# Side-chain replacements in a minibinder against dTTP/UTP pyrophosphatase

The target is a gammaproteobacterial dTTP/UTP pyrophosphatase, an enzyme that hydrolyses nucleoside triphosphates. The site addressed here comprises an exposed strand edge with its neighbouring loops and helices.

Target sequence: MNAPLILASTSPRRRTLLGQLGIDFTVADAGVDEFQLDGESPGDMTARLAREKAAAVYRRMGPHVRVLGGDTTVSIAEKALGKPRDHRDAVAMLEQLSGATHAVYSAVTLCDDRGCRSLISRTDVTFRELHADEIERYCLSGDPYDKAGGYGIQSGAAGFVTQIEGSYTGVIGLPLWQTHQLIFSLPARS

Starting minibinder, 65 residues: MKLPIEVDENGDELTFPRENYDRYDKDPEFQKQFNAWLIRGAPGSPDRFRMRVEGDFVIFRRLDD

Backbone model:
């Protein structure tokens, strides 16, 4: 059917989600430094990093493969929130998200011998007001420190969320409708 | 914890007890059922949902646009 597919991510969440589409693939580490550029919006950063991850693996493994890259960014007040550096940073992030609606951008890029094509999702996530004790307890759990924005929607922070509008799988780490469109519905570039 | 999840007759709305929501990563059977529902729309339709908490329940509704 098509060239072999490689997921340019070591994220277990992305691997699990991609597997749910019933697609055979292998995994490769992208090895890309994840920095926000001066003046770059969170959405633009997300799209750029997804493209860079796919392109890096494609340069290494192509031209006879397809490479899917992804990136996910939590944004509030037009600022990207990265992974917390330590406990104090995690608490500060959760305090910012408390009682507010924030955006989660999740982008995917497919690279092959005809170029790279990208799609992005934006999801609005609303937290209830969070009590200081529950923020502290969550941040001591260890859950925040490998996740943008300091929380995982499918873990101990699930109960913080009161509303979502957008792509739930995008918030987890791989927007499956966009991924499906890239892999199956969008034609190879003519 | 078999089947705390209820799906409406059209498959558009999924409901489960609020207390199960924060156990997602600790309950593989719940994960399997919920993810299966999420994905059923992905191959041919937008992956857009509205989720809200109403009383003792979490409600996901698939959006058609």
């Amino acid at each position: 059917m098509n060239a072999p597919l490689i997921l340019a991510s070591t994220s277990p969440r992305r691997r699990t989600l991609l597997g749910q589409l019933g697609i055979d693939f292998t995994v490769a580490d992208a090895g890309v430094d994840e920095f926000q550029l001066d003046g770059e919006s969170p959405g633009d950063m997300t799209a750029r990093l997804a493209r860079e991850k796919a392109a890096a693996v494609y340069r290494r493994m192509g031209p006879h493969v397809r490479v899917l890259g992804g990136d996910t960014t939590v944004s509030i007040a037009e600022k990207a929130l990265g992974k917390p550096r330590d406990h104090r940073d995690a608490v500060a992030m959760l305090e910012q998200l408390s009682g507010a609606t924030h955006a989660v951008y999740s982008a995917v890029t497919l690279c092959d011998d005809r170029g790279c094509r990208s799609l992005i999702s934006r999801t609005d996530v609303t937290f209830r007001e969070l009590h200081a004790d529950e923020i502290e307890r969550y941040c001591l759990s260890g859950d925040p420190y490998d996740k943008a924005g300091g929380y995982g929607i499918q873990s101990g922070a699930a109960g913080f969320v009161t509303q979502i509008e957008g792509s739930y799988t995008g918030v987890i780490g791989l927007p499956l409708w966009q991924t499906h469109q890239l892999i199956f519905s969008l034609p190879a570039r003519s | 914890m078999k089947l705390p999840i209820e799906v409406d007759e059209n498959g558009d709305e999924l409901t489960f007890p609020r207390e199960n929501y924060d156990r997602y990563d600790k309950d593989p059977e719940f994960q399997k059922q919920f993810n299966a529902w999420l994905i059923r729309g992905a191959p041919g339709s937008p992956d857009r949902f509205r989720m809200r908490v109403e009383g003792d329940f979490v409600i996901f509704r698939r959006l058609d646009d």

Initially, the binder's second strand pairs through F49, M51 and V53 with the backbone of target G166, I164 and T162. Binder F34, L38 and F60 gather around target Y168, while the binder's first helix lies near target R128 and A158. All structures here are modelled rather than measured, so every effect on binding is a prediction.

Each mutant is made from, and compared with, the best design so far, called the reference.

## 1. F49H

Binder F49, in the second strand, forms a backbone hydrogen bond with target G166. With histidine here, predicted binding is essentially unchanged, and the starting design remains the reference.

H49 keeps that bond and adds another to the backbone of target G166. Elsewhere, some packing is gained but hydrogen bonds to target Q154 and T169 disappear, so the changes may cancel.

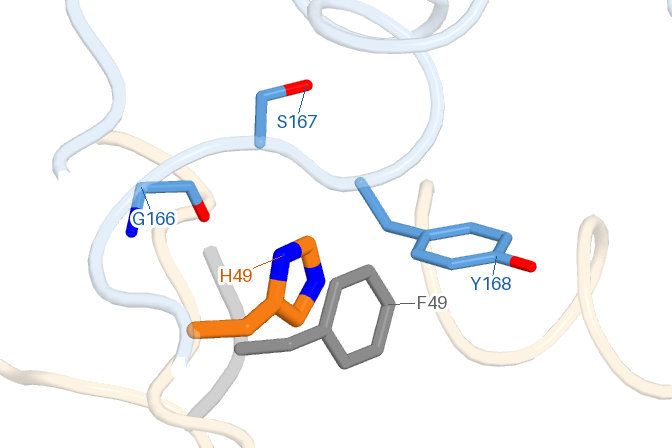
F49H beside target G166, S167 and Y168, with the old side chain gray, the new one orange and target residues blue. Dashes in these pictures mark polar contacts in a single prediction; the description keeps to bonds found in a majority of the models.

## 2. F34Y, P43G and R48S

In the binder's second helix, F34 rests against target Y168 and P43 against target H180, while loop residue R48 grazes target E165 and G166. The mutant is predicted to bind more weakly and is set aside.

Its position on the target is too uncertain for contacts to be read. Glycine may sacrifice packing, and a tyrosine hydroxyl may be hard to bury, but neither idea is tested separately.

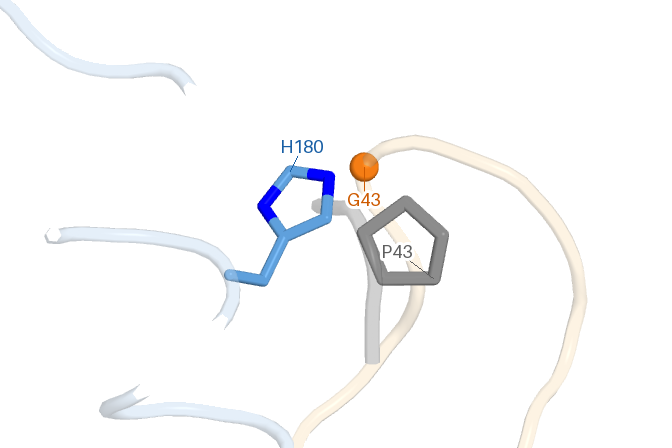
The P43G replacement beside target H180.

## 3. R18W, Y21W and R52G

Binder R18, in the first helix, sits near the similarly charged target R128, and binder Y21 lies against target A158. In the second strand, R52 only brushes target T162 and Q163. This combination comes out behind in the prediction, and the reference stands.

No reliable arrangement of the complex emerges. Two tryptophans on one helical face could be too bulky, although no single replacement can be blamed.

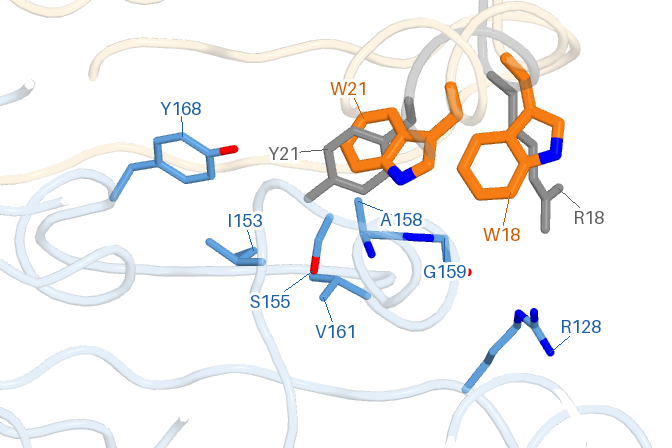
Y21W and R18W with target residues including R128, A158, V161 and Y168.

## 4. F49L

Binder F49, which engages target G166 through its backbone, now becomes leucine. Predicted affinity increases, making this mutant the reference.

L49 preserves the strand pairing and also packs against target Y168, while binder L63 gains contact with target E165. A branched aliphatic side chain seems to fit beside the tyrosine ring better than either phenylalanine or histidine.

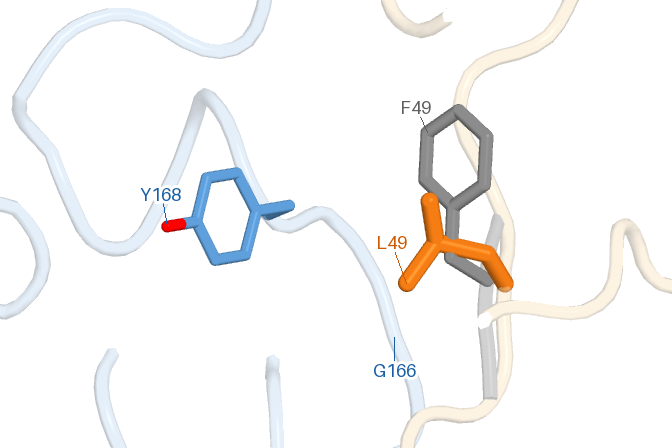
F49L alongside target G166 and Y168.

## 5. F34M, L49F and R50K

Binder F34 and L49 both touch target Y168, and R50, in the second strand, forms a salt bridge with target E165. Predicted binding is sharply reduced, so none of the three replacements is kept.

M34 still reaches target Y168, but the restored F49 does not, and binder L38 loses that contact too. K50 lies against target Q163 instead of making the salt bridge. Undoing the favourable leucine probably explains part of the decline, and the missing ion pair may add to it.

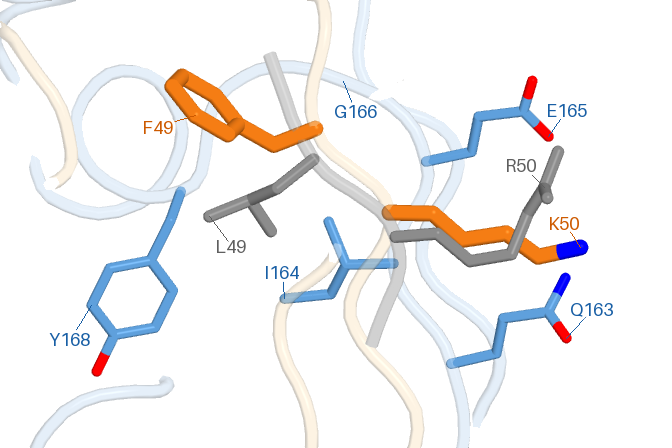
L49F and R50K with target Q163 to G166 and Y168.

## 6. P46D

Binder P46, in the loop after the second helix, leans on target W177. Aspartate here is predicted to be damaging, and proline is retained.

D46 scarcely reaches the tryptophan, and the binder shifts, separating its L38 from target Y168 and its P43 from target L21. A carboxylate is plausibly a poorer partner for an aromatic face than the rigid, nonpolar proline ring.

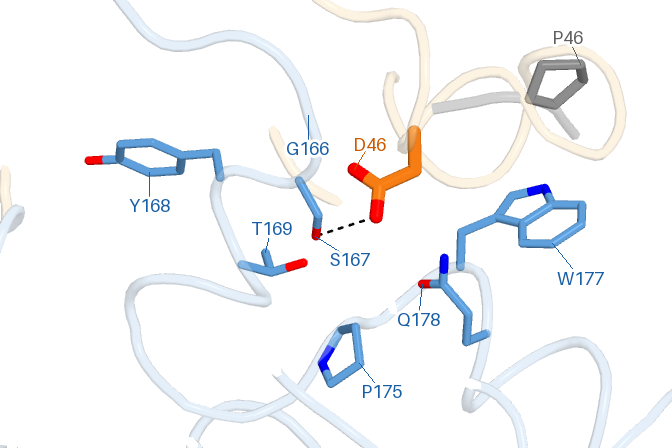
P46D near target T169, P175 and W177, with the old binder laid onto the new pose.

## 7. R18Y, P43L and D47G

Binder R18 faces the positive charge of target R128, P43 touches target L21 and H180, and loop residue D47 hydrogen-bonds to target S167 and T169. The mutant is predicted to bind more tightly, and all three replacements enter the reference.

Y18 hydrogen-bonds to target R128 and the backbone of target G159, and L43 extends its packing to target L176. G47 gives up the aspartate's bonds, but binder A42 gains a backbone hydrogen bond with target W177. Relief of repulsion, fuller packing and a more pliable loop could each contribute, though their shares cannot be separated.

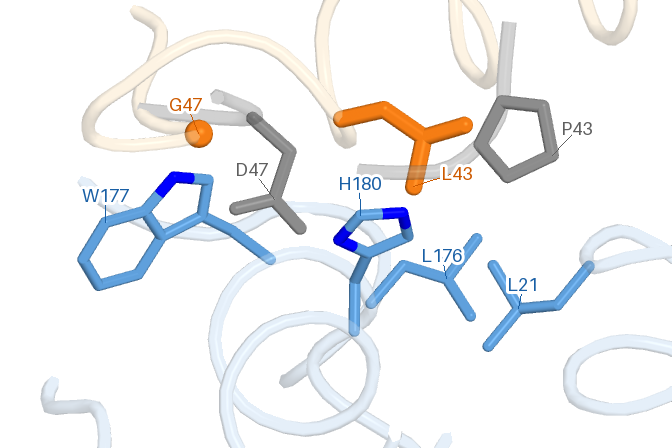
P43L and D47G with target L21, L176, W177 and H180, the old binder superposed on the new pose.

## 8. R48P

Binder R48 lies against target G166, just before the second strand. With proline in its place, predicted affinity decreases steeply, and the reference is retained.

P48 still touches target G166, but the bond between binder A42 and target W177 is lost, as is the packing of binder L43 on target L176 and binder S45 on target W177. Proline's restricted backbone probably reshapes the preceding loop.

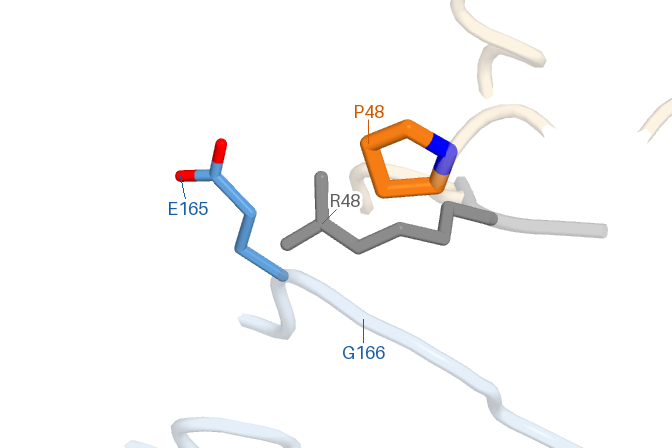
R48P next to target E165 and G166.

## 9. G47S

Binder G47 makes only glancing contact with target G166, S167 and W177. The serine mutant comes out far behind in the prediction, so glycine stays.

S47 gains a hydrogen bond to target S167, yet binder A42 loses its bond to target W177 and binder L43 leaves target L176. Both contacts are also absent with the earlier aspartate, suggesting that glycine's small size or backbone freedom lets the end of the helix settle.

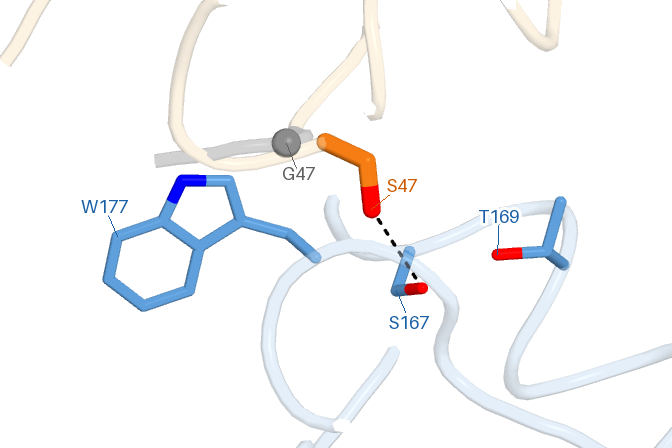
G47S with target S167, T169 and W177.

## 10. G44S

Binder G44 begins the same loop and only skims target W177. Serine is predicted to be advantageous and is carried forward.

S44 itself remains marginal to the interface. Binder L49 gains packing on target I164, while binder D22 and D25 lose contacts with target G159 and Q154, respectively. These changes do not clearly explain the result, though serine may steady the loop.

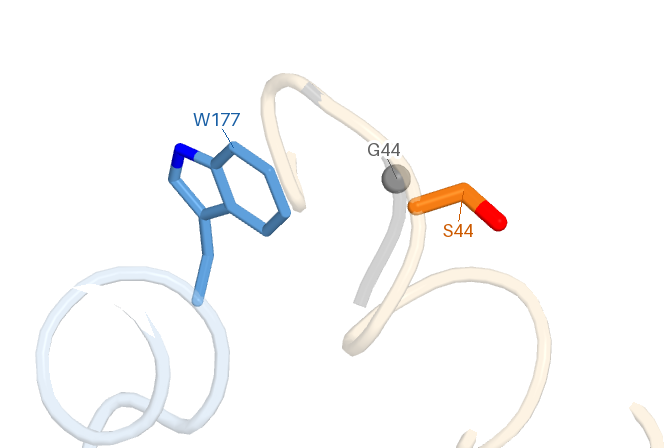
G44S near target W177.

## 11. I39V and A42T

In the second helix, binder I39 contacts target Q20 and L176, while A42 touches target L176 and bonds to the backbone of target W177. The mutant is predicted to bind much more weakly and is discarded.

The shorter V39 no longer reaches target L176. T42 packs against target L176 and W177 but lacks the backbone bond, and binder N35, L43 and S45 also lose contacts. Threonine's branching may crowd a close approach, although the loss of reach at position 39 could matter as well.

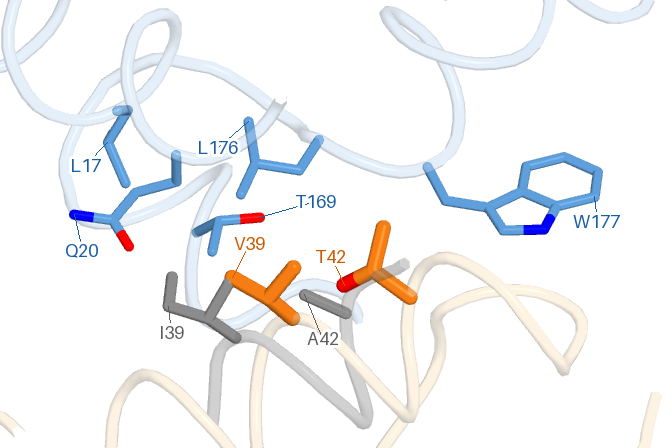
A42T and I39V among target L17, Q20, T169, L176 and W177.

## 12. F34I and R52K

Binder F34 sits against target Y168, whereas R52 lies at the fringe of target T162 and Q163. Together, these replacements are predicted to be severely damaging, and neither is adopted.

I34 has no consistent contact with the target, and binder L49 withdraws from target I164. K52 is as peripheral as the arginine, so loss of the aromatic ring is the likelier cause, though it is not isolated.

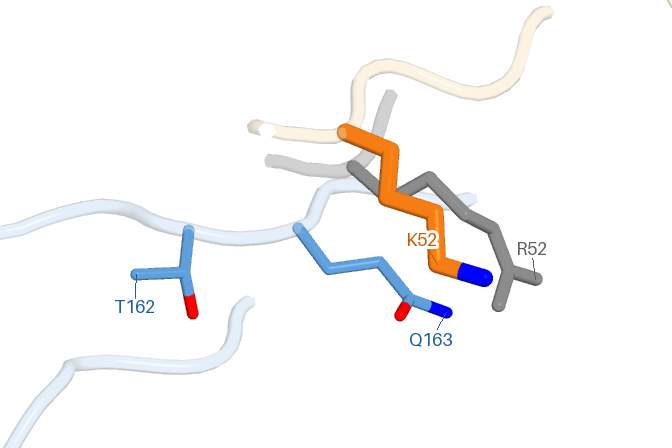
R52K beside target T162 and Q163.

## 13. Y21W and Y24F

Binder Y21 covers target A158 and G159, and Y24, in the following loop, both touches and hydrogen-bonds to target Q154. Predicted binding is improved, and the mutant becomes the reference.

W21 hydrogen-bonds to the target backbone at A158 and V161 and packs against target A158 and Y168. F24 loses the hydrogen bond but lies on target Q154 and A158. The two rings may fill this patch better together. Since Y21W also appears in mutant 3, its value may depend on the accompanying residues.

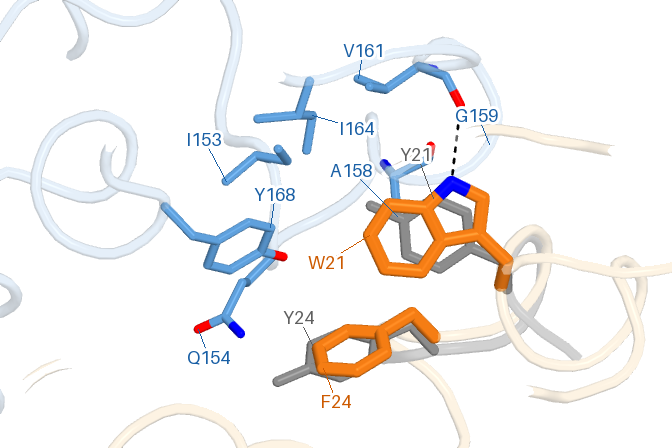
Y21W and Y24F with target residues including Q154, A158, V161 and Y168.

## 14. I39R

Binder I39 rests on target Q20 and L176. Predicted affinity decreases with arginine, leaving the reference as it is.

R39 hardly engages target Q20, binder A42 loses its bond to target W177, and binder L49 parts from target I164. Like valine, arginine fails to pack on target L176, which suggests that the position needs both nonpolar character and sufficient reach.

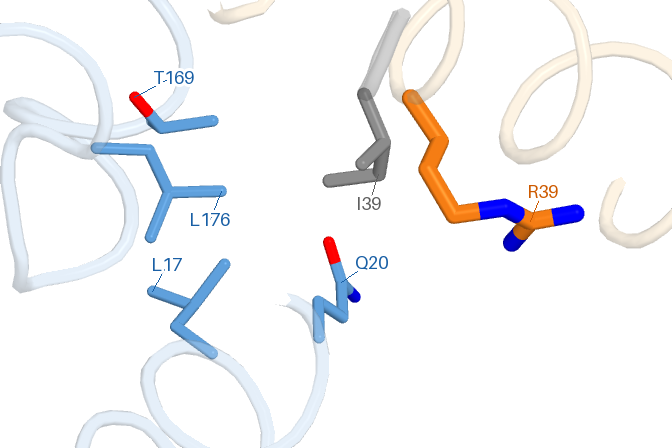
I39R among target L17, Q20, T169 and L176.

## 15. L63F

Binder L63, near the end of the chain, makes slight contact with target E165. The phenylalanine mutant comes out behind in the prediction and is not kept.

F63 does pack against target E165, but binder I39, A42 and L49 lose their respective links to target L176, W177 and I164. The added bulk at the periphery may pull the binder away from more valuable contacts.

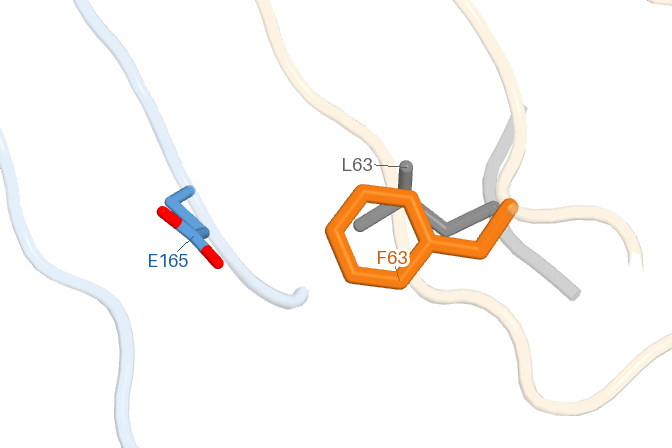
L63F next to target E165.

## The resulting design and the target's preferences

The best design is mutant 13, which carries R18Y, Y21W, Y24F, P43L, G44S, D47G and F49L. It is predicted to bind far more tightly than the starting design, and its interface is modelled with confidence.

Final sequence: MKLPIEVDENGDELTFPYENWDRFDKDPEFQKQFNAWLIRGALSSPGRLRMRVEGDFVIFRRLDD

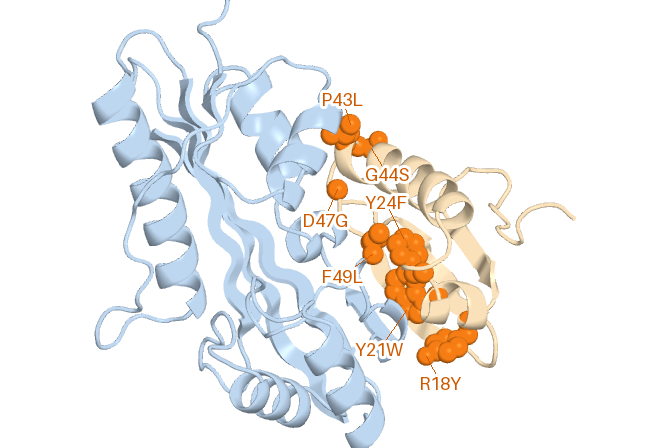
The whole final complex, with the target pale blue, the binder pale orange and side chains that differ from the start as orange spheres.

The predictions favour a binder that pairs its backbone at positions 49, 51 and 53 with the target's strand edge, with arginine at 50 opposite target E165. Target Y168 is best surrounded by hydrophobic side chains, here binder W21, F34, L38, L49 and F60. Nearby, the favoured combination has tyrosine at binder position 18, offering target R128 a neutral hydrogen-bond partner, and phenylalanine at 24.

Around target L176 and W177, the predictions favour isoleucine at binder position 39, a small alanine at 42 and leucine at 43, followed by a loop with serine at 44, proline at 46 and glycine at 47. They disfavour arginine at 39, aspartate at 46, serine at 47, proline at 48 and phenylalanine at 63. Combined replacements also caution against removing the ring at 34 or adding branching at 42. Above all, they argue against gaining a local contact at the expense of the backbone hydrogen bond between binder A42 and target W177.